A nanobody against a Gracilibacillus thioredoxin

A lysine on one strand of the target stood out at this site, with two aromatic rings, a threonine and an aspartate from the starting nanobody gathered around it. The target was the thiol reductase thioredoxin of Gracilibacillus. All structures and binding changes described here were computed, and none was measured at the bench.

Target sequence: MNEFGSIYYQEDLDHLIQNHTLSLLFVSQKNCSVCQSLLPLIKQVMQKYPMVKLGYIRADQFPSIAGIYSIFTAPAVLFFVEGKEYFRDVRFVPIQAFSEKVNKIYSHFY

Starting nanobody: DVQLQESGGGLVQAGGSLRLSCAASGSIDRFFLMGWWRQAPGKEREFVARIFIDGTKKLADSVKGRFTISIDSAENTLALQMNRLKPEDTAVYYCFAFDDDPYWGQGTQVTVSS

Predicted starting complex, target first:
């Protein structure tokens, strides 16, 4: 089962993004009910894409994340290809459109 | 929307060189990544090389040190320089580009004789 790993430190974030072909970062915030509702939906979509490495960040527990990736609202979902940010969805994440974007790039690699 | 057309394929002796080009109908500088894949008869398509919008490149292990990928923005083309060719490099070579959608060229045949 492909699962999200919690990330608190820059070196672990760099490992996720730079050392994997495809990776996805879910960024949440303290007391974010939209984040809580969205995360299981993202998990369900990502079950179809087991080669994507998954990372989870609470921005209140990793405050520098905002400056590093220009993340100013939660939830944010960022998708990386070989260390390069391909796309992000912020605040409102349309699940069908998200799933289609992931499927297109995943199918190119796998 | 975007059309990709490969050229530069042909017959070459082992140890020789070829340069493949891929012309794009739209601006080539817009793609998140571009690359080359190849398919030999009876085999699955395999990755050869890719270049990202920031200029970072990746080549398959089987072609490292022999092949070079580059973009010529002035000519609006993607290129694959193939040196020290081997018979195992014989395949149809496809240009690929990706922004929000994938685009494939028609392919160009490369044949390396021993």
């Amino acid at each position: 089962m492909n699962e999200f790993g919690s990330i608190y430190y820059q070196e672990d974030l760099d490992h996720l993004i730079q050392n994997h072909t495809l990776s996805l970062l879910f960024v949440s915030q303290k007391n974010c009910s939209v984040c809580q509702s969205l995360l299981p939906l993202i998990k369900q979509v990502m079950q179809k894409y087991p080669m994507v490495k998954l990372g989870y960040i609470r921005a209140d527990q990793f405050p520098s994340i905002a400056g590093i990736y220009s993340i100013f609202t939660a939830p944010a979902v960022l998708f990386f290809v070989e260390g390069k940010e391909y796309f992000r969805d912020v605040r409102f994440v349309p699940i069908q459109a998200f799933s289609e974007k992931v499927n297109k790039i995943y199918s190119h690699f796998y | 929307d975007v059309q990709l057309q490969e050229s530069g394929g042909g017959l070459v002796q082992a140890g020789g060189s070829l340069r493949l080009s891929c012309a794009a109908s739209g601006s080539i500088d817009r793609f998140f990544l571009m690359g080359w894949w190849r398919q030999a008869p009876g085999k699955e398509r395999e990755f050869v090389a890719r270049i990202f919008i920031d200029g970072t490149k990746k080549l398959a292990d089987s072609v490292k040190g022999r092949f070079t990928i580059s973009i010529d923005s002035a000519e609006n083309t993607l290129a694959l320089q193939m040196n020290r060719l081997k018979p195992e490099d014989t395949a149809v070579y496809y240009c690929f580009a990706f922004d929000d959608d994938p685009y494939w060229g028609q392919g160009t045949q490369v044949t390396v004789s021993s």

Numbering is sequential along each chain and follows no antibody scheme. The lysine, target Lys84, belonged to a strand-and-loop patch with Val81, Glu82, Glu85 and Tyr86, covered mainly by CDR1 and CDR2. The target's helical residues Lys104, Ile105, His108 and Phe109 formed a second patch, met by CDR3, framework Trp37 and CDR2 Arg50. Each variant was compared with the baseline, the best design up to that point.

The first variant combined Phe32 to Ile in CDR1 with Lys58 to Arg in CDR2, and the pair impaired predicted binding. Phe32 had lain against target Val81, Lys84, Glu85 and Tyr86, while Lys58 had formed a salt bridge with target Glu82. The variant could not be placed reliably. Isoleucine may have covered the strand less well than a flat ring, but the two effects were not separated, and neither replacement was kept.

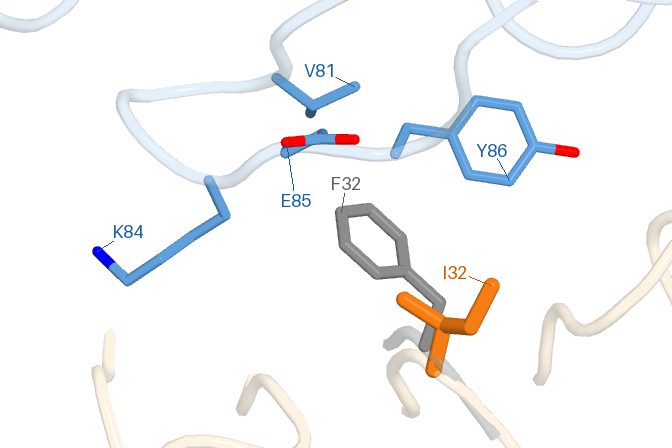
Phe32 to Ile laid onto the earlier pose near target Val81, Lys84, Glu85 and Tyr86, with the old side chain gray, the new one orange and target residues blue. Each close-up shows one of several predicted models, with close polar atoms joined by dashes; a bond that most other predictions lack is treated as absent in the text.

Changing Arg50 to Thr and Phe52 to His together in CDR2 was expected to make binding weaker. Arg50 had paired with target Glu82 and touched Phe109, and Phe52 had rested on target Val81, Glu82 and Lys84. No dependable pose emerged. Losing either the long cation or the larger hydrophobic ring could have been responsible, and the baseline stayed.

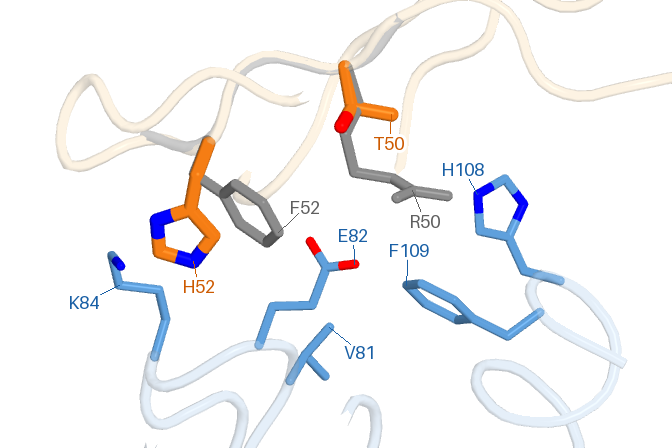
Arg50 to Thr and Phe52 to His laid onto the earlier pose, with target Val81, Glu82, Lys84, His108 and Phe109.

For modelled binding, Lys58 to Pro was harmful and was dropped. The variant's placement was uncertain, but proline has no charge to sustain the salt bridge with target Glu82, and its ring may also have strained the CDR2 backbone.

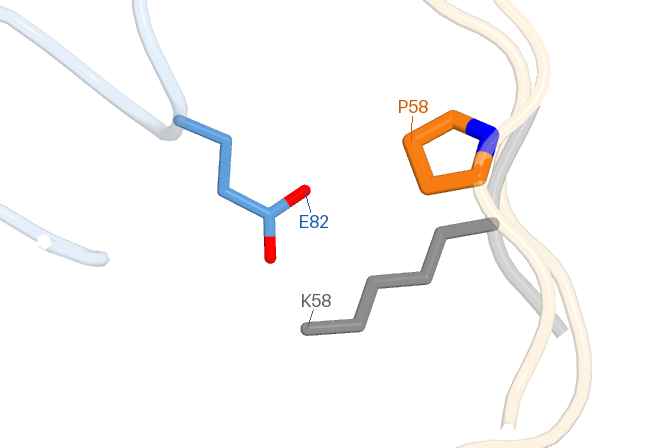
Lys58 to Pro beside target Glu82.

After Phe52 to Tyr, the predicted affinity was higher. The ring still lay against target Val81, Glu82 and Lys84, and the residue now also made a hydrogen bond to Glu82. The added hydroxyl probably gave that acidic residue a partner without sacrificing any packing. This variant became the baseline.

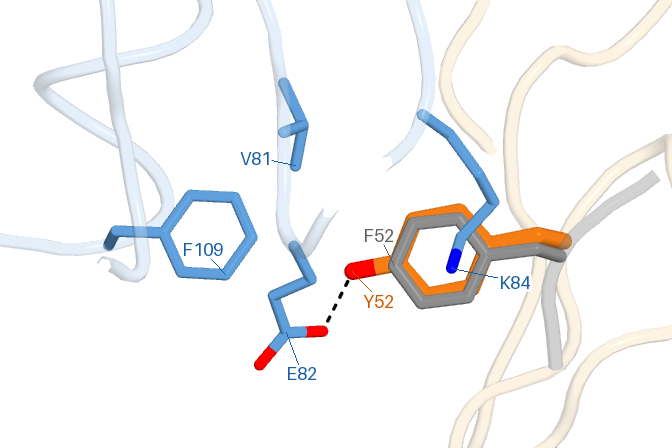
Phe52 to Tyr with target Val81, Glu82, Lys84 and Phe109.

The computed effect of Lys58 to Arg alone was essentially null. Either side chain formed a salt bridge with target Glu82, which suggested that the two cations served about equally here. It also cast suspicion on Ile32 in the first variant, although the background had since changed. The baseline kept Lys58.

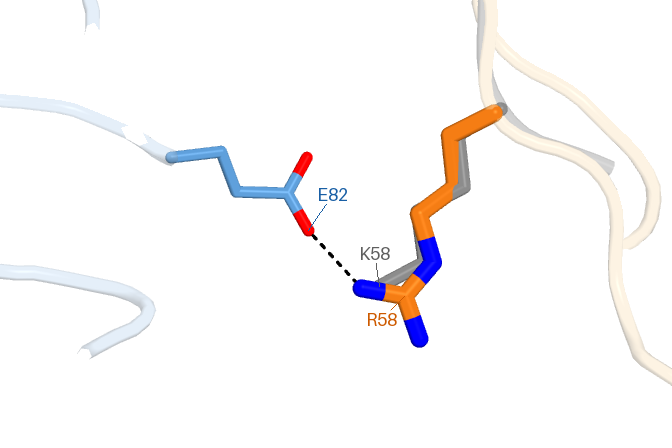
Lys58 to Arg beside target Glu82.

According to the model, Leu33 to Met in CDR1 likely enhanced binding. Leucine had only grazed target His108, whereas methionine settled against both His108 and Phe109. Its longer, unbranched chain presumably reached the helix more easily, and its polarizable sulfur suits aromatic neighbors. Met33 joined Tyr52 in the baseline.

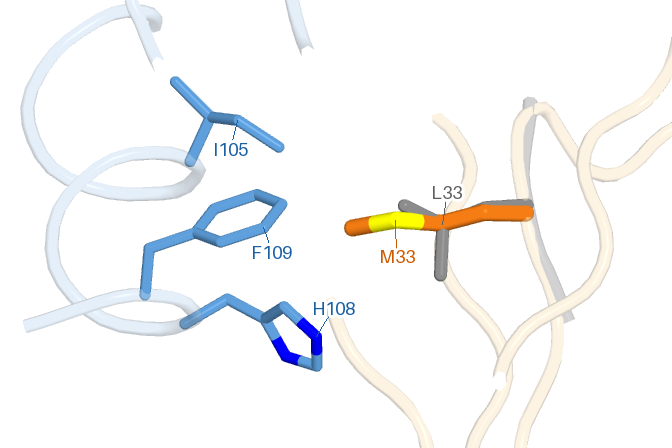
Leu33 to Met with target Ile105, His108 and Phe109.

Swapped into this baseline, Asp54 to Glu in CDR2 impaired predicted binding. In the baseline's model Asp54 touched target Lys84 without the salt bridge seen at the start. Glutamate made both the contact and the bridge, but binder Thr56 lost its hydrogen bond to the same lysine. The extra methylene may have disturbed the local arrangement by more than the bridge repaid, and Asp54 stayed.

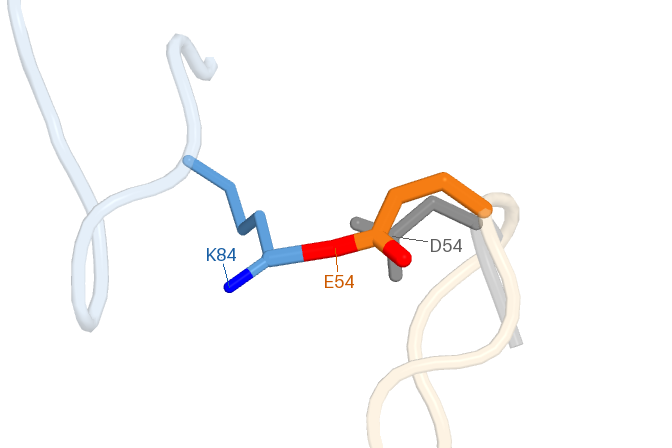
Asp54 to Glu beside target Lys84.

Introducing Phe96 to Lys and Phe98 to Lys in CDR3 was expected to make binding far weaker. Phe96 had leaned on target His108, and Phe98 had sat among target Tyr86, Lys104 and Ile105. The model found no convincing arrangement for the variant. Two cations were probably poor substitutes for rings on this largely nonpolar surface, especially near a target lysine, and both were discarded.

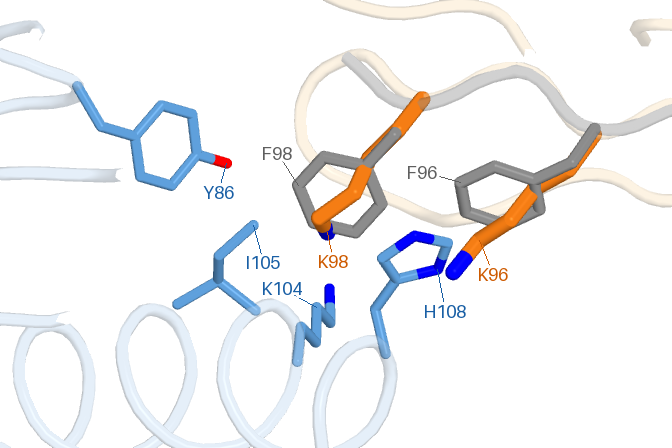
Phe96 to Lys and Phe98 to Lys laid onto the earlier pose, with target Tyr86, Lys104, Ile105 and His108.

Phe98 to Asn on its own was very harmful to modelled binding. Its contacts could not be trusted, but a small polar amide would hardly fill the ring's place between target Tyr86 on the strand and Lys104 and Ile105 on the helix. Phe98 was retained.

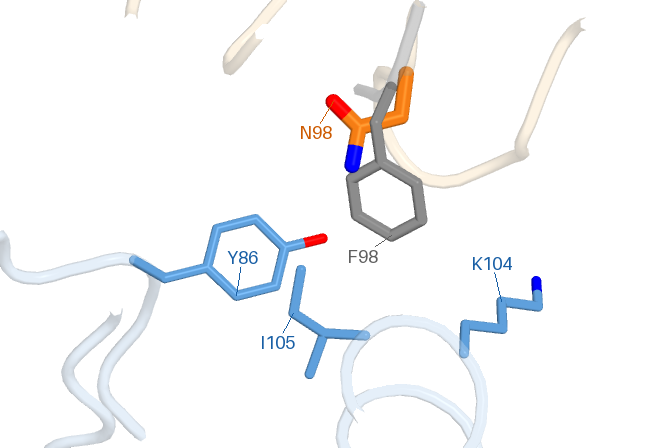
Phe98 to Asn laid onto the earlier pose, with target Tyr86, Lys104 and Ile105.

After Thr56 to Asp and Lys58 to Arg together in CDR2, the predicted affinity was higher. Position 56 stayed against target Lys84 and traded a hydrogen bond for a salt bridge. Arg58 kept the bridge to target Glu82 and also lay against that residue, though it brought positive charge near Lys84. Since Arg58 had been neutral earlier, Asp56 seemed the likelier contributor, but it was never tested alone and the two may have cooperated. Both entered the baseline.

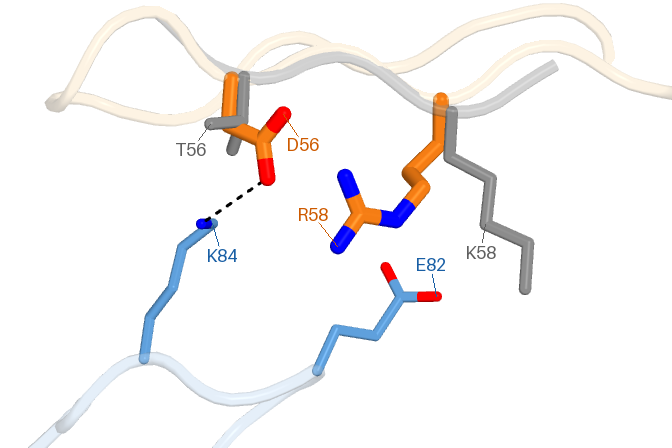
Thr56 to Asp and Lys58 to Arg with target Glu82 and Lys84.

By the model's account, Tyr52 to Ile likely diminished binding a great deal, and it was not kept. No reliable complex was obtained. Isoleucine offers neither the flat face that had covered target Val81, Glu82 and Lys84 nor a hydroxyl for Glu82, so hydrophobicity alone was apparently insufficient.

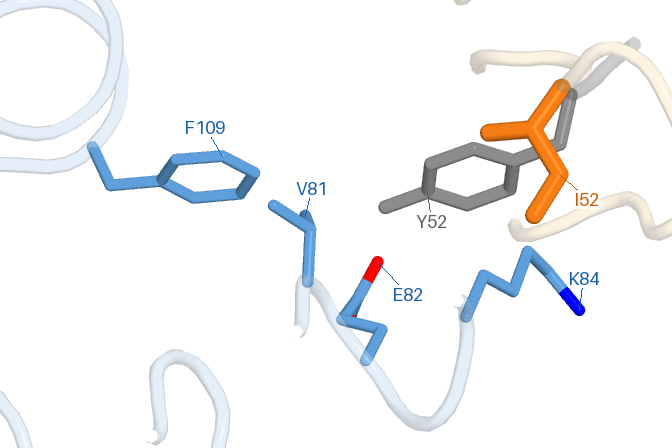
Tyr52 to Ile laid onto the earlier pose, with target Val81, Glu82, Lys84 and Phe109.

Asp99 to Asn in CDR3 came out about neutral for computed binding. The backbone hydrogen bond to target Tyr86 persisted, as seemed reasonable for a contact that needed no side-chain charge. The baseline was unchanged.

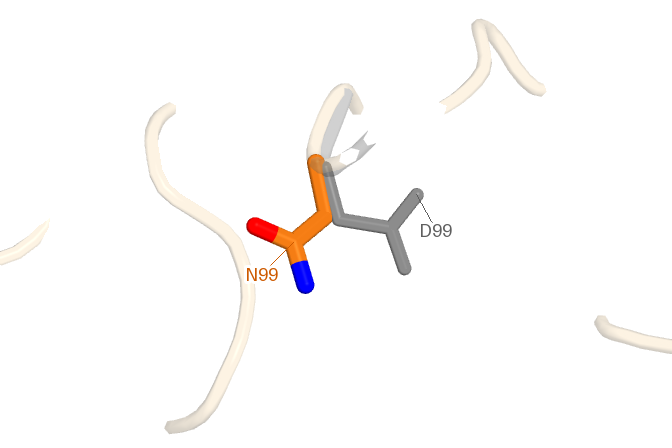
Asp99 to Asn, with no target residue near enough to be drawn.

The prediction for Asp101 to Asn, also in CDR3, was that it likely had little effect on binding. A salt bridge to target Lys104 became a hydrogen bond, so a neutral polar partner appeared to do about as well. Asp101 remained.

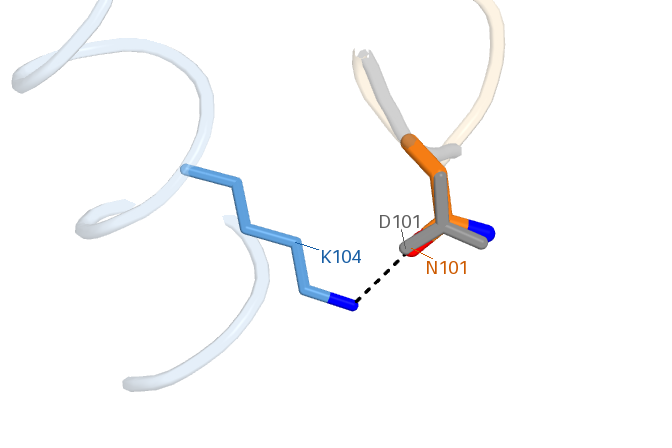
Asp101 to Asn beside target Lys104.

Placed in the baseline, Phe98 to Glu severely impaired predicted binding and was rejected. Glutamate could in principle have paired with target Lys104, but the model gave no trustworthy pose. As with asparagine, the likely cost was the loss of the ring against target Tyr86, Lys104 and Ile105.

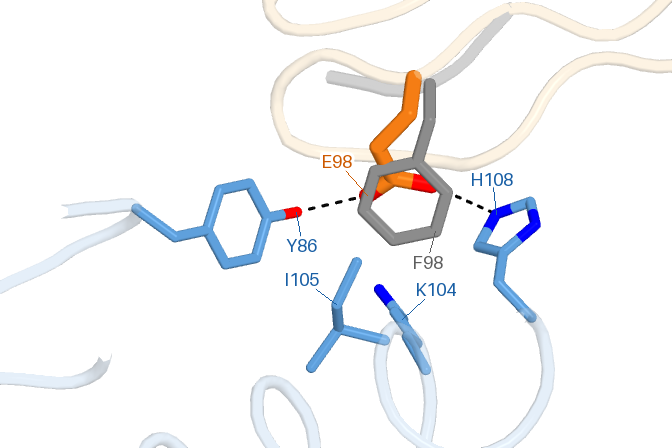
Phe98 to Glu with target Tyr86, Lys104, Ile105 and His108.

Combining Asp99 to Asn with Asp101 to Asn was expected to leave binding about the same. Asn99 held the backbone bond to target Tyr86, and Asn101 again replaced the bridge to target Lys104 with a hydrogen bond. Even together these charges seemed dispensable, but removing them brought no gain, so the baseline stood.

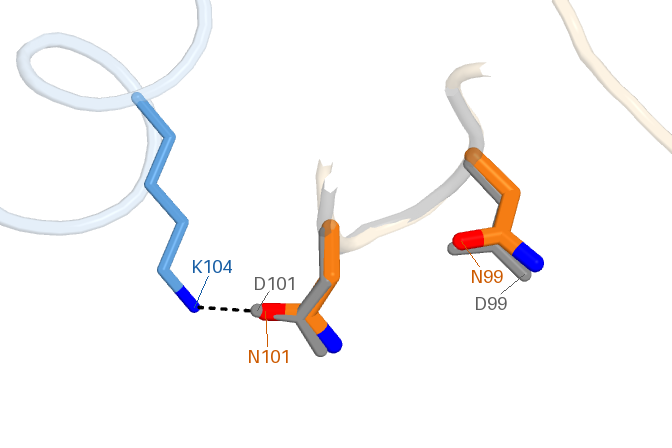
Asp99 to Asn and Asp101 to Asn with target Lys104.

For modelled binding, Asp54 to Ser was harmful. Serine still touched target Lys84 but lost the salt bridge that aspartate made in this baseline. A new contact between binder Trp104 and target His108 apparently did not compensate, and Asp54 was kept.

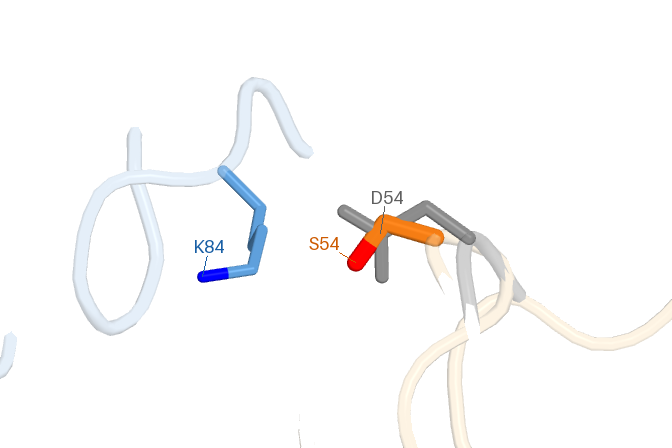
Asp54 to Ser beside target Lys84.

The best design overall carried Leu33 to Met, Phe52 to Tyr, Thr56 to Asp and Lys58 to Arg. Its predicted binding was far better than that of the starting nanobody, and its interface was modelled with confidence.

Final nanobody: DVQLQESGGGLVQAGGSLRLSCAASGSIDRFFMMGWWRQAPGKEREFVARIYIDGDKRLADSVKGRFTISIDSAENTLALQMNRLKPEDTAVYYCFAFDDDPYWGQGTQVTVSS

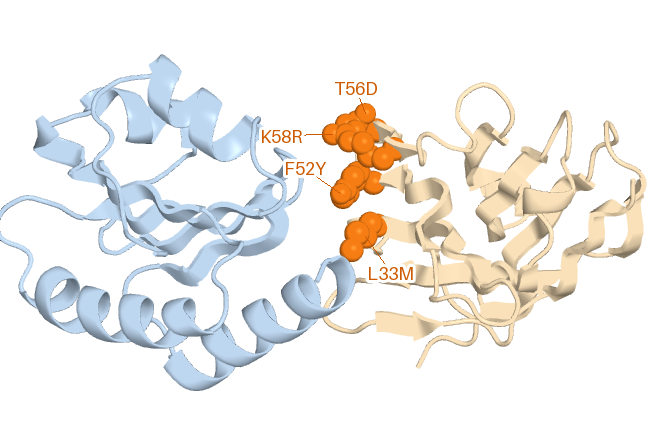
The final complex, with the target pale blue, the binder pale orange and side chains that differ from the start as orange spheres.

On the target's strand-and-loop patch, the predictions favored an aromatic ring at binder position 52, best of all tyrosine, amid complementary charges. Aspartates at 54 and 56 met target Lys84, while Arg50 and either lysine or arginine at 58 met target Glu82. Toward the helix, they favored phenylalanine at 98 and a flexible methionine at 33 that reached target His108 and Phe109. Binder Phe32, Arg50 and Phe96 looked worth keeping, though each was changed only in a pair, and Trp37 went untested. Positions 99 and 101 accepted either aspartate or asparagine. The replacements to avoid, by these predictions, were polar or charged residues at 98, isoleucine at 52, proline at 58, and a longer acid or a neutral serine at 54.